Researcher: The target is a bacterial DUF3467 domain-containing protein: MEGYNTSIEYKGATFMIQTQDKGPAFNYIESLIYLSGRLIASKRLNYTAHLEKPNLKEIIQQMVEDLHAEVLDEIVEGKYDKFLE

The starting antibody Fv is: VH: EVQLLESGGGLVQPGGSLRLSCAASGFTVRDYRMSWVRQAPGKGLEWVSSIRRFSGKTYYADSVKGRFTISRDNSKNTLYLQMNSLRAEDTAVYYCAREKIIIKYGSSDMDVWGQGTTVTVSS VL: QAVLTQPASLSASPGASASLTCTLRSGINVGDYNIYWYQQKPGSPPQYLLRYYSDSLKQQGSGVPSRFSGSKDASANAGILLISGLQSEDEADYYCMIQQGPVSVFGGGTKLTVL

Backbone model:
């Protein structure tokens, strides 16, 4: 299962976003948001409701992609502007 | 070719309702933030509403909050604007616009616009 | 009070340059925003021209000539659209825009006349 790492330049600052499946020990996907090397936020989506589905792997991959895109959208929408001082 | 085509405009009395449609071709609406922008006769541009790609979270200008609803139907590749409790000041040409998120630069650019559909609210 | 203020009109000669201003209201700082510019010709929808945040974080719209450029005047709290080598087809309305959170805010527009 492939995760995503993206650097984005926004208002003169570099954000780094890492999104991945945390695996069967946790049953959630997680996106970590860094600003200049400092972790400023995280988001999690639990997939326990999907565990018995035959297409679980595809569901998880789509959730990772969608969450990663959502975090990027939230950055450009200014959700994390308070960290830019 | 990337295109947006608005329809559903017309003449309506104050307090009435209209539903605008924006048919998209050449791209998938789910993959882009989509917006409605209006322009009253002889006036400038006013942002009305946006819907976020994928999740579909919605945002509204204060002037339309509670009266207008943006939505999309991904199976029809179409954006909608339901307009209720219409007022004379809602008279405008309504454009739909596609916003491209440029990840490398952290921006959301309105790079494609439709031709517009005219809404006239008059008694 | 308007978030963005643009002069209503501006005139310039063919071959000259025009400098269009987009002034942010007090309480917000031009240095914090991407300044978007749109051109609208009569009877047509707006077209995206460019976005400027800084010299290293800027973008020209697809097919937009290099004679269109963006900048900022920090002392005036303003975004600037510079159009050099003016041509008759540059006669249009020009709008600036910023995003405040998830909200897009347009300026009132400047009508550029090329005489």
């Amino acid at each position: 299962m492939e995760g995503y790492n993206t650097s984005i330049e926004y208002k003169g600052a570099t954000f780094m976003i890492q999104t991945q499946d945390k695996g069967p020990a946790f049953n959630y996907i997680e996106s970590l948001i860094y600003l200049s090397g400092r972790l400023i936020a995280s988001k999690r989506l639990n997939y326990t409701a999907h565990l018995e589905k035959p297409n679980l792997k595809e569901i998880i991959q789509q959730m990772v992609e969608d969450l990663h895109a959502e975090v990027l959208d939230e950055i450009v929408e200014g959700k994390y502007d308070k960290f830019l001082e | 070719e990337v295109q947006l085509l608005e329809s559903g405009g017309g003449l309506v009395q104050p307090g009435g309702s209209l539903r605008l449609s924006c048919a998209a071709s050449g791209f998938t609406v789910r993959d882009y933030r989509m917006s409605w922008v209006r322009q009253a006769p002889g006036k400038g541009l006013e942002w009305v509403s946006s819907i976020r790609r994928f999740s579909g979270k919605t945002y509204y200008a204060d002037s339309v909050k509670g009266r207008f609803t943006i939505s999309r139907d991904n199976s029809k590749n179409t954006l909608y604007l339901q307009m209720n409790s219409l007022r004379a000041e809602d008279t405008a040409v309504y454009y739909c616009a596609r916003e491209k998120i440029i990840i490398k630069y952290g921006s959301s650019d309105m790079d494609v616009w439709g031709q517009g559909t005219t809404v006239t609210v008059s008694s | 009070q308007a978030v963005l203020t643009q002069p209503a009109s501006l005139s310039a000669s063919p071959g000259a340059s025009a400098s269009l201003t987009c002034t942010l209201r007090s309480g917000i700082n031009v240095g914090d925003y991407n300044i978007y510019w749109y051109q609208q010709k009569p009877g047509s929808p707006p077209q995206y021209l460019l976005r400027y945040y800084s010299d290293s974080l800027k973008q020209q719209g697809s097919g937009v000539p290099s004679r269109f450029s963006g900048s900022k005047d920090a002392s005036a709290n303003a975004g600037i659209l510079l159009i050099s080598g003016l041509q008759s087809e540059d006669e249009a309305d020009y709008y600036c825009m910023i995003q405040q959170g998830p909200v897009s805010v347009f300026g009132g527009g400047t009508k550029l006349t090329v005489l």

Modeller: All structures and outcomes here come from comparing computed predictions, not from measurements.

Researcher: Numbering each chain sequentially, the first trial swaps F to I at heavy position 54, I to E at heavy 103, and Y to H at light 33. Heavy F54 rests on target A69 and heavy I103 on target L72, while light Y33 has no stable partner. Would this likely compromise the binder's hold?

Modeller: Yes, the predicted hold is weaker, with no reliable placement on the target. A charge beside the nonpolar target L72 may be costly, but the swaps cannot be judged separately.

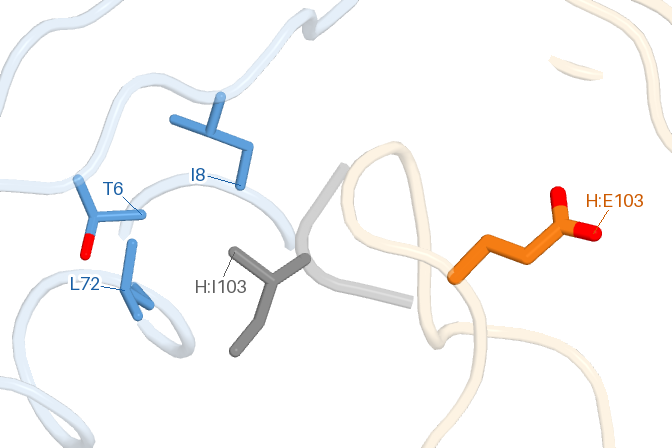
I to E at heavy 103, overlaid on the parent's pose near target T6, I8 and L72, with the old side chain gray, the new one orange and target residues blue. Each close-up shows one of several predicted models, with close polar atoms joined by dashes; some don't hold up in repeat predictions, and the text doesn't count them.

Researcher: Next come R to N at heavy 52, Y to T at light 53, and L to N at light 57. Heavy R52 lies against target D73 and salt-bridges target E77. Light Y53 touches target K11 and hydrogen-bonds to its backbone, and light L57 meets target E9. Is the binder likely to be stickier?

Modeller: No, it is predicted to be less sticky, and its new contacts are uncertain. The shorter side chains may fail to reach their former partners.

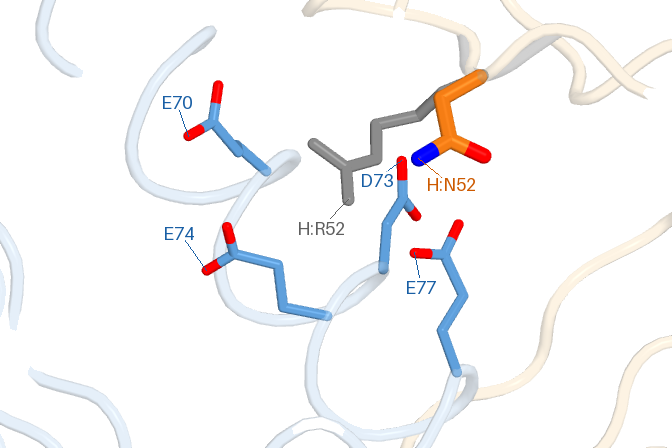
R to N at heavy 52, overlaid on the parent's pose near target E70, D73, E74 and E77.

Researcher: Light P102, in CDR-L3, sits against target E77. Is P to N tolerated there without loss of affinity?

Modeller: No, predicted affinity falls, and no clear binding arrangement emerges. Proline's ring may supply both a contact surface and a useful restraint on the loop.

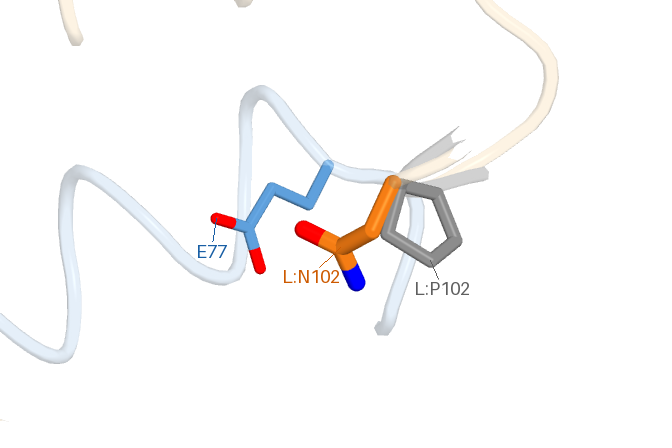
P to N at light 102, overlaid on the parent's pose beside target E77.

Researcher: Take R to N at heavy 30, Y to D at light 53, and Q to W at light 99. The old residues respectively salt-bridge target D66, contact target K11 and graze target V76. How would you characterise the outcome?

Modeller: Binding is predicted to be impaired, with the geometry unresolved. Losing a charge pair, removing an aromatic contact or adding tryptophan's bulk could each contribute.

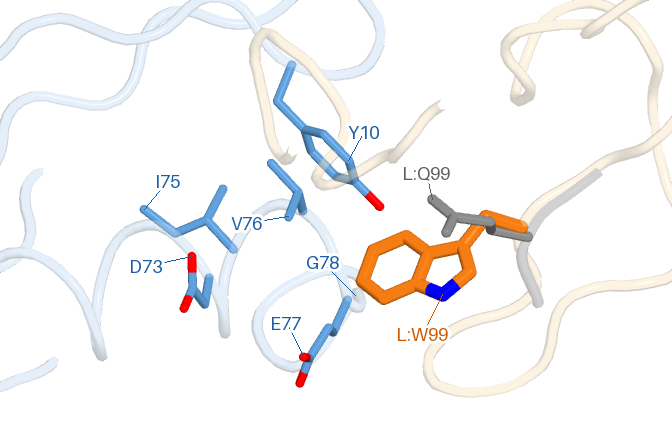
Q to W at light 99, overlaid on the parent's pose near target Y10, V76 and E77.

Researcher: Would R to H at heavy 52 alone, replacing the arginine that meets target D73 and E77, likely compromise the hold?

Modeller: Yes, the modelled hold loosens, and histidine's contacts cannot be assigned. Being shorter and mostly neutral, it probably cannot replace the salt bridge, a limitation asparagine shares.

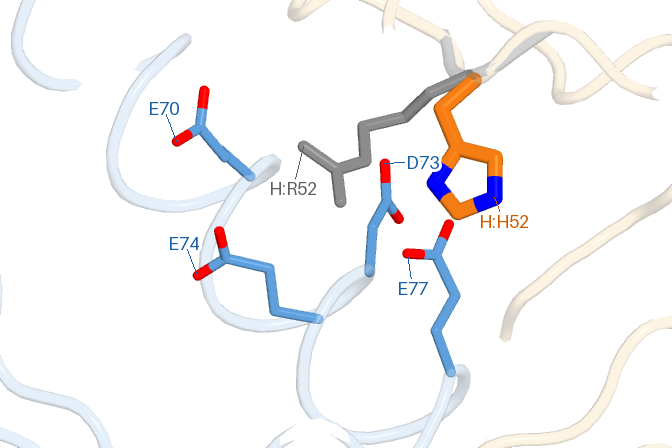
R to H at heavy 52, overlaid on the parent's pose near target D73 and E77.

Researcher: Back at the proline against target E77, is P to K at light 102 likely to make the binder stickier?

Modeller: No, it is computed to be less sticky, with no dependable pose, although lysine could in principle pair with glutamate. Together with the asparagine result, this suggests proline's shape matters here.

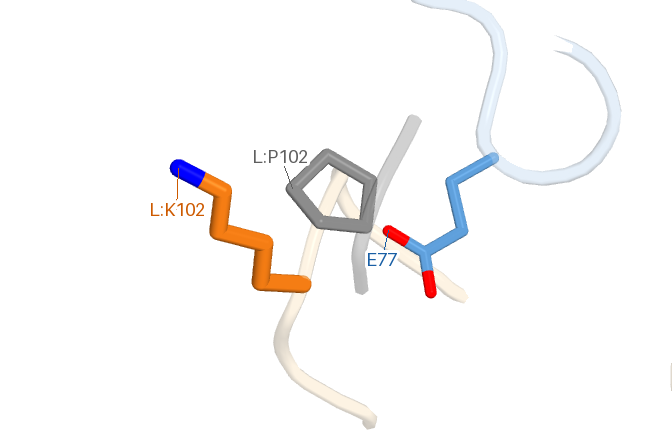
P to K at light 102, beside target E77.

Researcher: Heavy S108, in CDR-H3, has no consistent contact with the target. Is S to L tolerated there?

Modeller: Yes, and predicted affinity even improves greatly, so this becomes the parent. Heavy L108 settles against target V76, and heavy I101 gains contact with target L72 and V76. Leucine probably completes a hydrophobic cluster on the target helix that the small, polar serine leaves open.

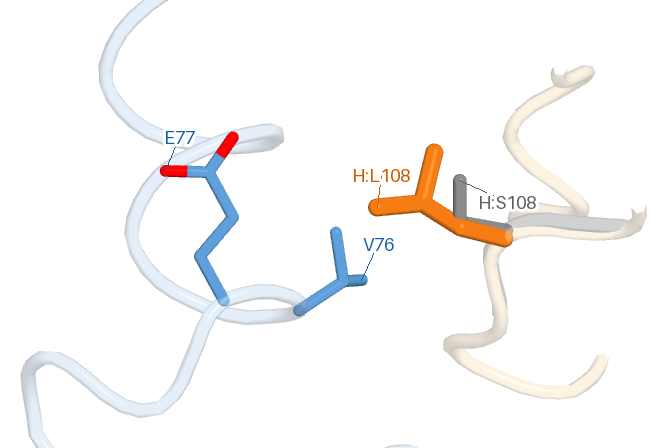
S to L at heavy 108, near target V76 and E77.

Researcher: Consider I to N at heavy 101, Y to A at heavy 105, and Y to K at light 53. The old residues respectively cover target L72 and V76, brush target E9 and lean on target K11. What happens to binding?

Modeller: It is predicted to be severely impaired, without a trustworthy pose. Asparagine may disrupt the hydrophobic cluster, and lysine may repel target K11, but this trial isolates none of the swaps.

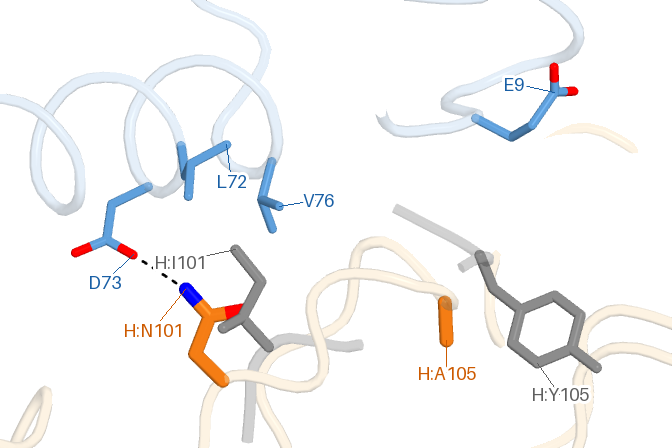
I to N at heavy 101 and Y to A at heavy 105, near target E9, L72, D73 and V76.

Researcher: Heavy R33, in CDR-H1, forms a salt bridge with target E77. Would R to H there likely compromise the hold?

Modeller: Yes, the predicted hold is far weaker, and the binder's placement becomes uncertain. As at heavy 52, target E77 seems to need a long, positively charged partner.

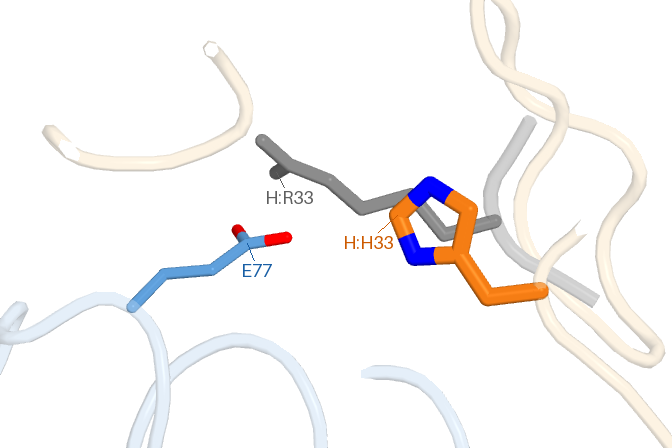
R to H at heavy 33, beside target E77.

Researcher: Heavy R53, in CDR-H2, lies along target D73 and pairs with its charge. Is R to K there likely to make the binder stickier?

Modeller: No, it is expected to be much less sticky, with no settled pose. Lysine keeps the charge, so arginine's reach and its flat, hydrogen-bonding guanidinium group probably matter too.

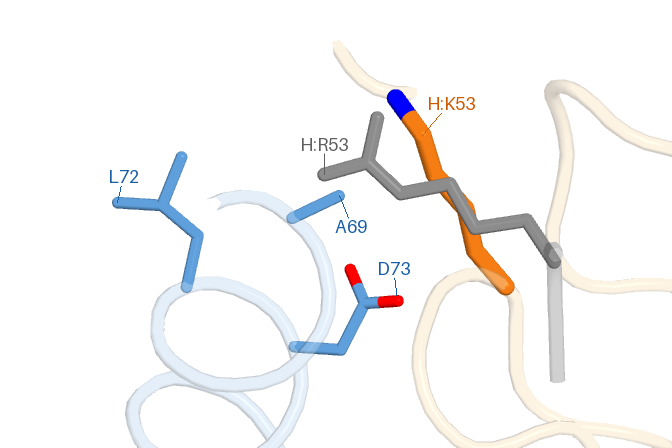
R to K at heavy 53, overlaid on the parent's pose near target A69, L72 and D73.

Researcher: In this parent, light L57 in CDR-L2 only skims target E9 and G12. Is L to V tolerated there?

Modeller: Yes, with predicted affinity about unchanged. Valine makes no lasting contact, suggesting this position contributes little. The parent keeps leucine.

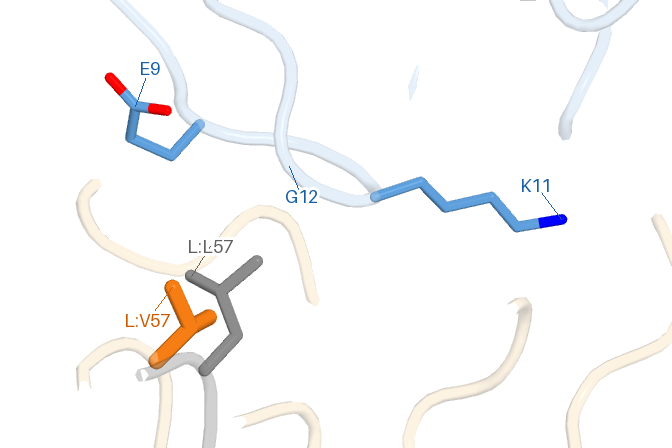
L to V at light 57, near target E9, K11 and G12.

Researcher: Heavy R52 now touches target D73 and salt-bridges target E74 and E77. How would you characterise R to H at heavy 52 in this parent?

Modeller: Modelled binding is greatly impaired, again with no reliable arrangement. The added hydrophobic packing apparently cannot make up for losing this arginine.

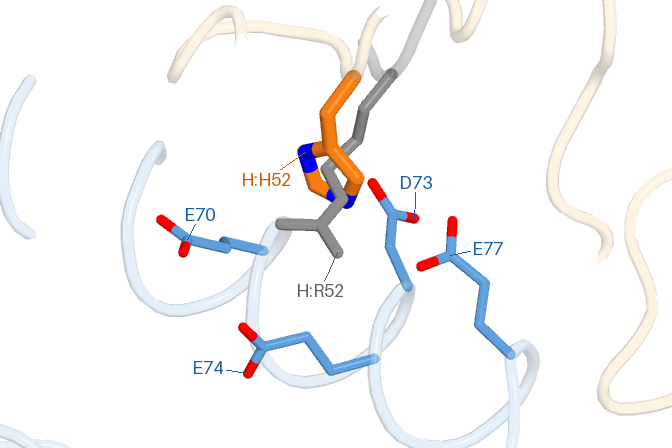
R to H at heavy 52, near target E70, D73, E74 and E77.

Researcher: Heavy I101, in CDR-H3, presses on target L72 and V76. Would I to L there likely compromise the hold?

Modeller: Unlikely; the hold is predicted to tighten, and this becomes the parent. Heavy L101 retains only the contact with target V76, while heavy I103 gains a backbone-to-backbone hydrogen bond with target E9. Moving the side chain's branch away from the backbone may let the loop align better with the target strand.

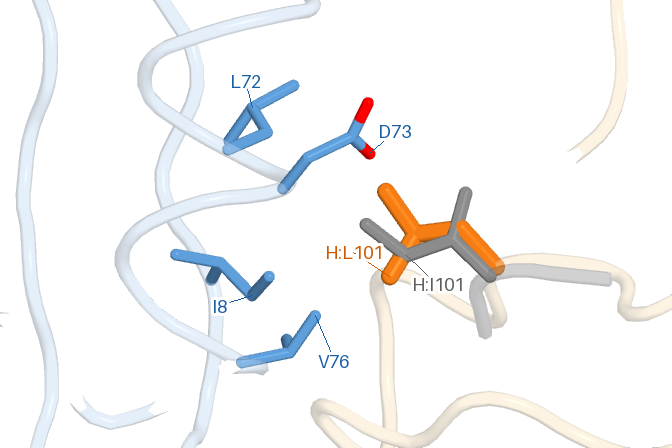
I to L at heavy 101, near target I8, L72, D73 and V76.

Researcher: Now take F to I at heavy 54, S to T at heavy 107, and Y to D at light 33. Heavy F54 rests on target A69, while heavy S107 and light Y33 just graze target V76 and K11, respectively. Is the binder likely to be stickier?

Modeller: Yes, it is predicted to be stickier, and all three swaps carry forward. Light D33 forms a salt bridge with target K11, heavy I54 meets target D66, and heavy T107 still only brushes target V76. Heavy I103 loses its contact with target L72. The salt bridge is a plausible contributor, but no swap is isolated. The same heavy 54 swap appears in the unfavorable first trial, so a group's outcome says little about each member.

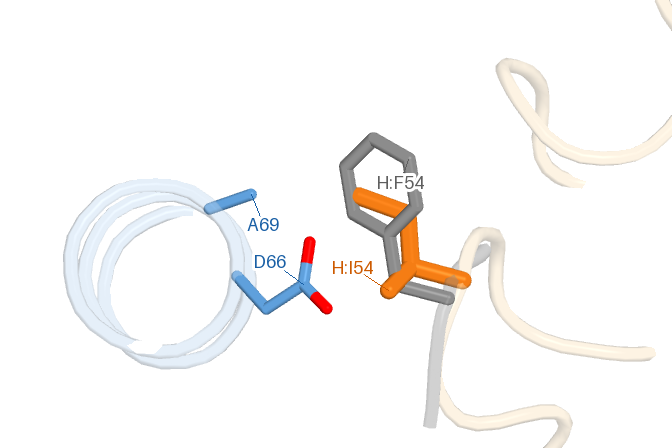
F to I at heavy 54, near target D66 and A69.

Researcher: The backbone of heavy G106, in CDR-H3, hydrogen-bonds to that of target E9. Is G to F tolerated there without loss of affinity?

Modeller: No, predicted affinity drops sharply, so glycine stays. Phenylalanine reaches target I8 and V76, but the backbone bond disappears and heavy I103 loses contact with target T6. Glycine probably allows a close approach to the strand that the new packing cannot replace.

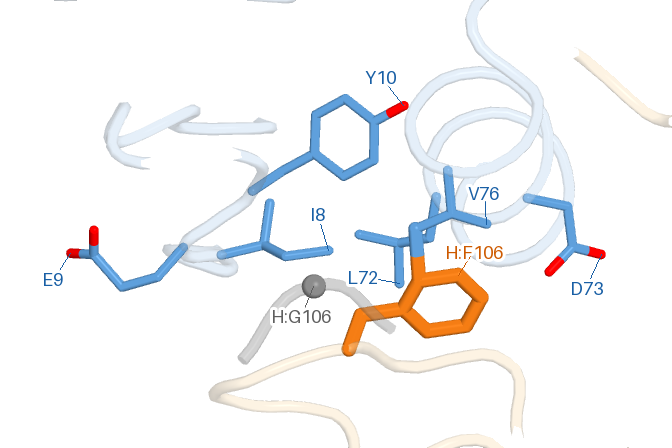
G to F at heavy 106, near target I8, E9 and V76.

Researcher: Which design is best overall?

Modeller: It carries heavy I54, L101, T107 and L108 with light D33, and is predicted to bind far better than the start: VH: EVQLLESGGGLVQPGGSLRLSCAASGFTVRDYRMSWVRQAPGKGLEWVSSIRRISGKTYYADSVKGRFTISRDNSKNTLYLQMNSLRAEDTAVYYCAREKLIIKYGTLDMDVWGQGTTVTVSS VL: QAVLTQPASLSASPGASASLTCTLRSGINVGDDNIYWYQQKPGSPPQYLLRYYSDSLKQQGSGVPSRFSGSKDASANAGILLISGLQSEDEADYYCMIQQGPVSVFGGGTKLTVL

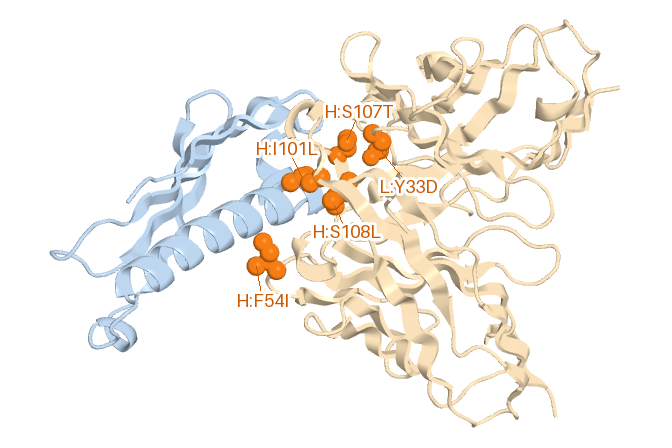
The whole final complex, with the target pale blue, the binder pale orange and side chains that differ from the start as orange spheres.

Researcher: What does this target want from a binder?

Modeller: The predictions favor arginines along its acidic helix: heavy R33 facing target E77, heavy R52 facing target E70 and E77, and heavy R53 facing target D73. Heavy R30 pairs with target D66, though it is never swapped alone. Heavy Y59 and light P102 also close around target E77.

They also favor leucines at heavy 101 and 108 against target V76, nonpolar heavy I103 against target T6 and I8, and glycine at heavy 106 for backbone pairing with target E9. Target K11 is met by acidic light D33 and aromatic light Y53, although support for these residues and heavy I103 comes only from contacts and combined swaps.

The predictions argue against histidine at heavy 33 or 52, even lysine at heavy 53, asparagine or lysine at light 102, and bulk at heavy 106.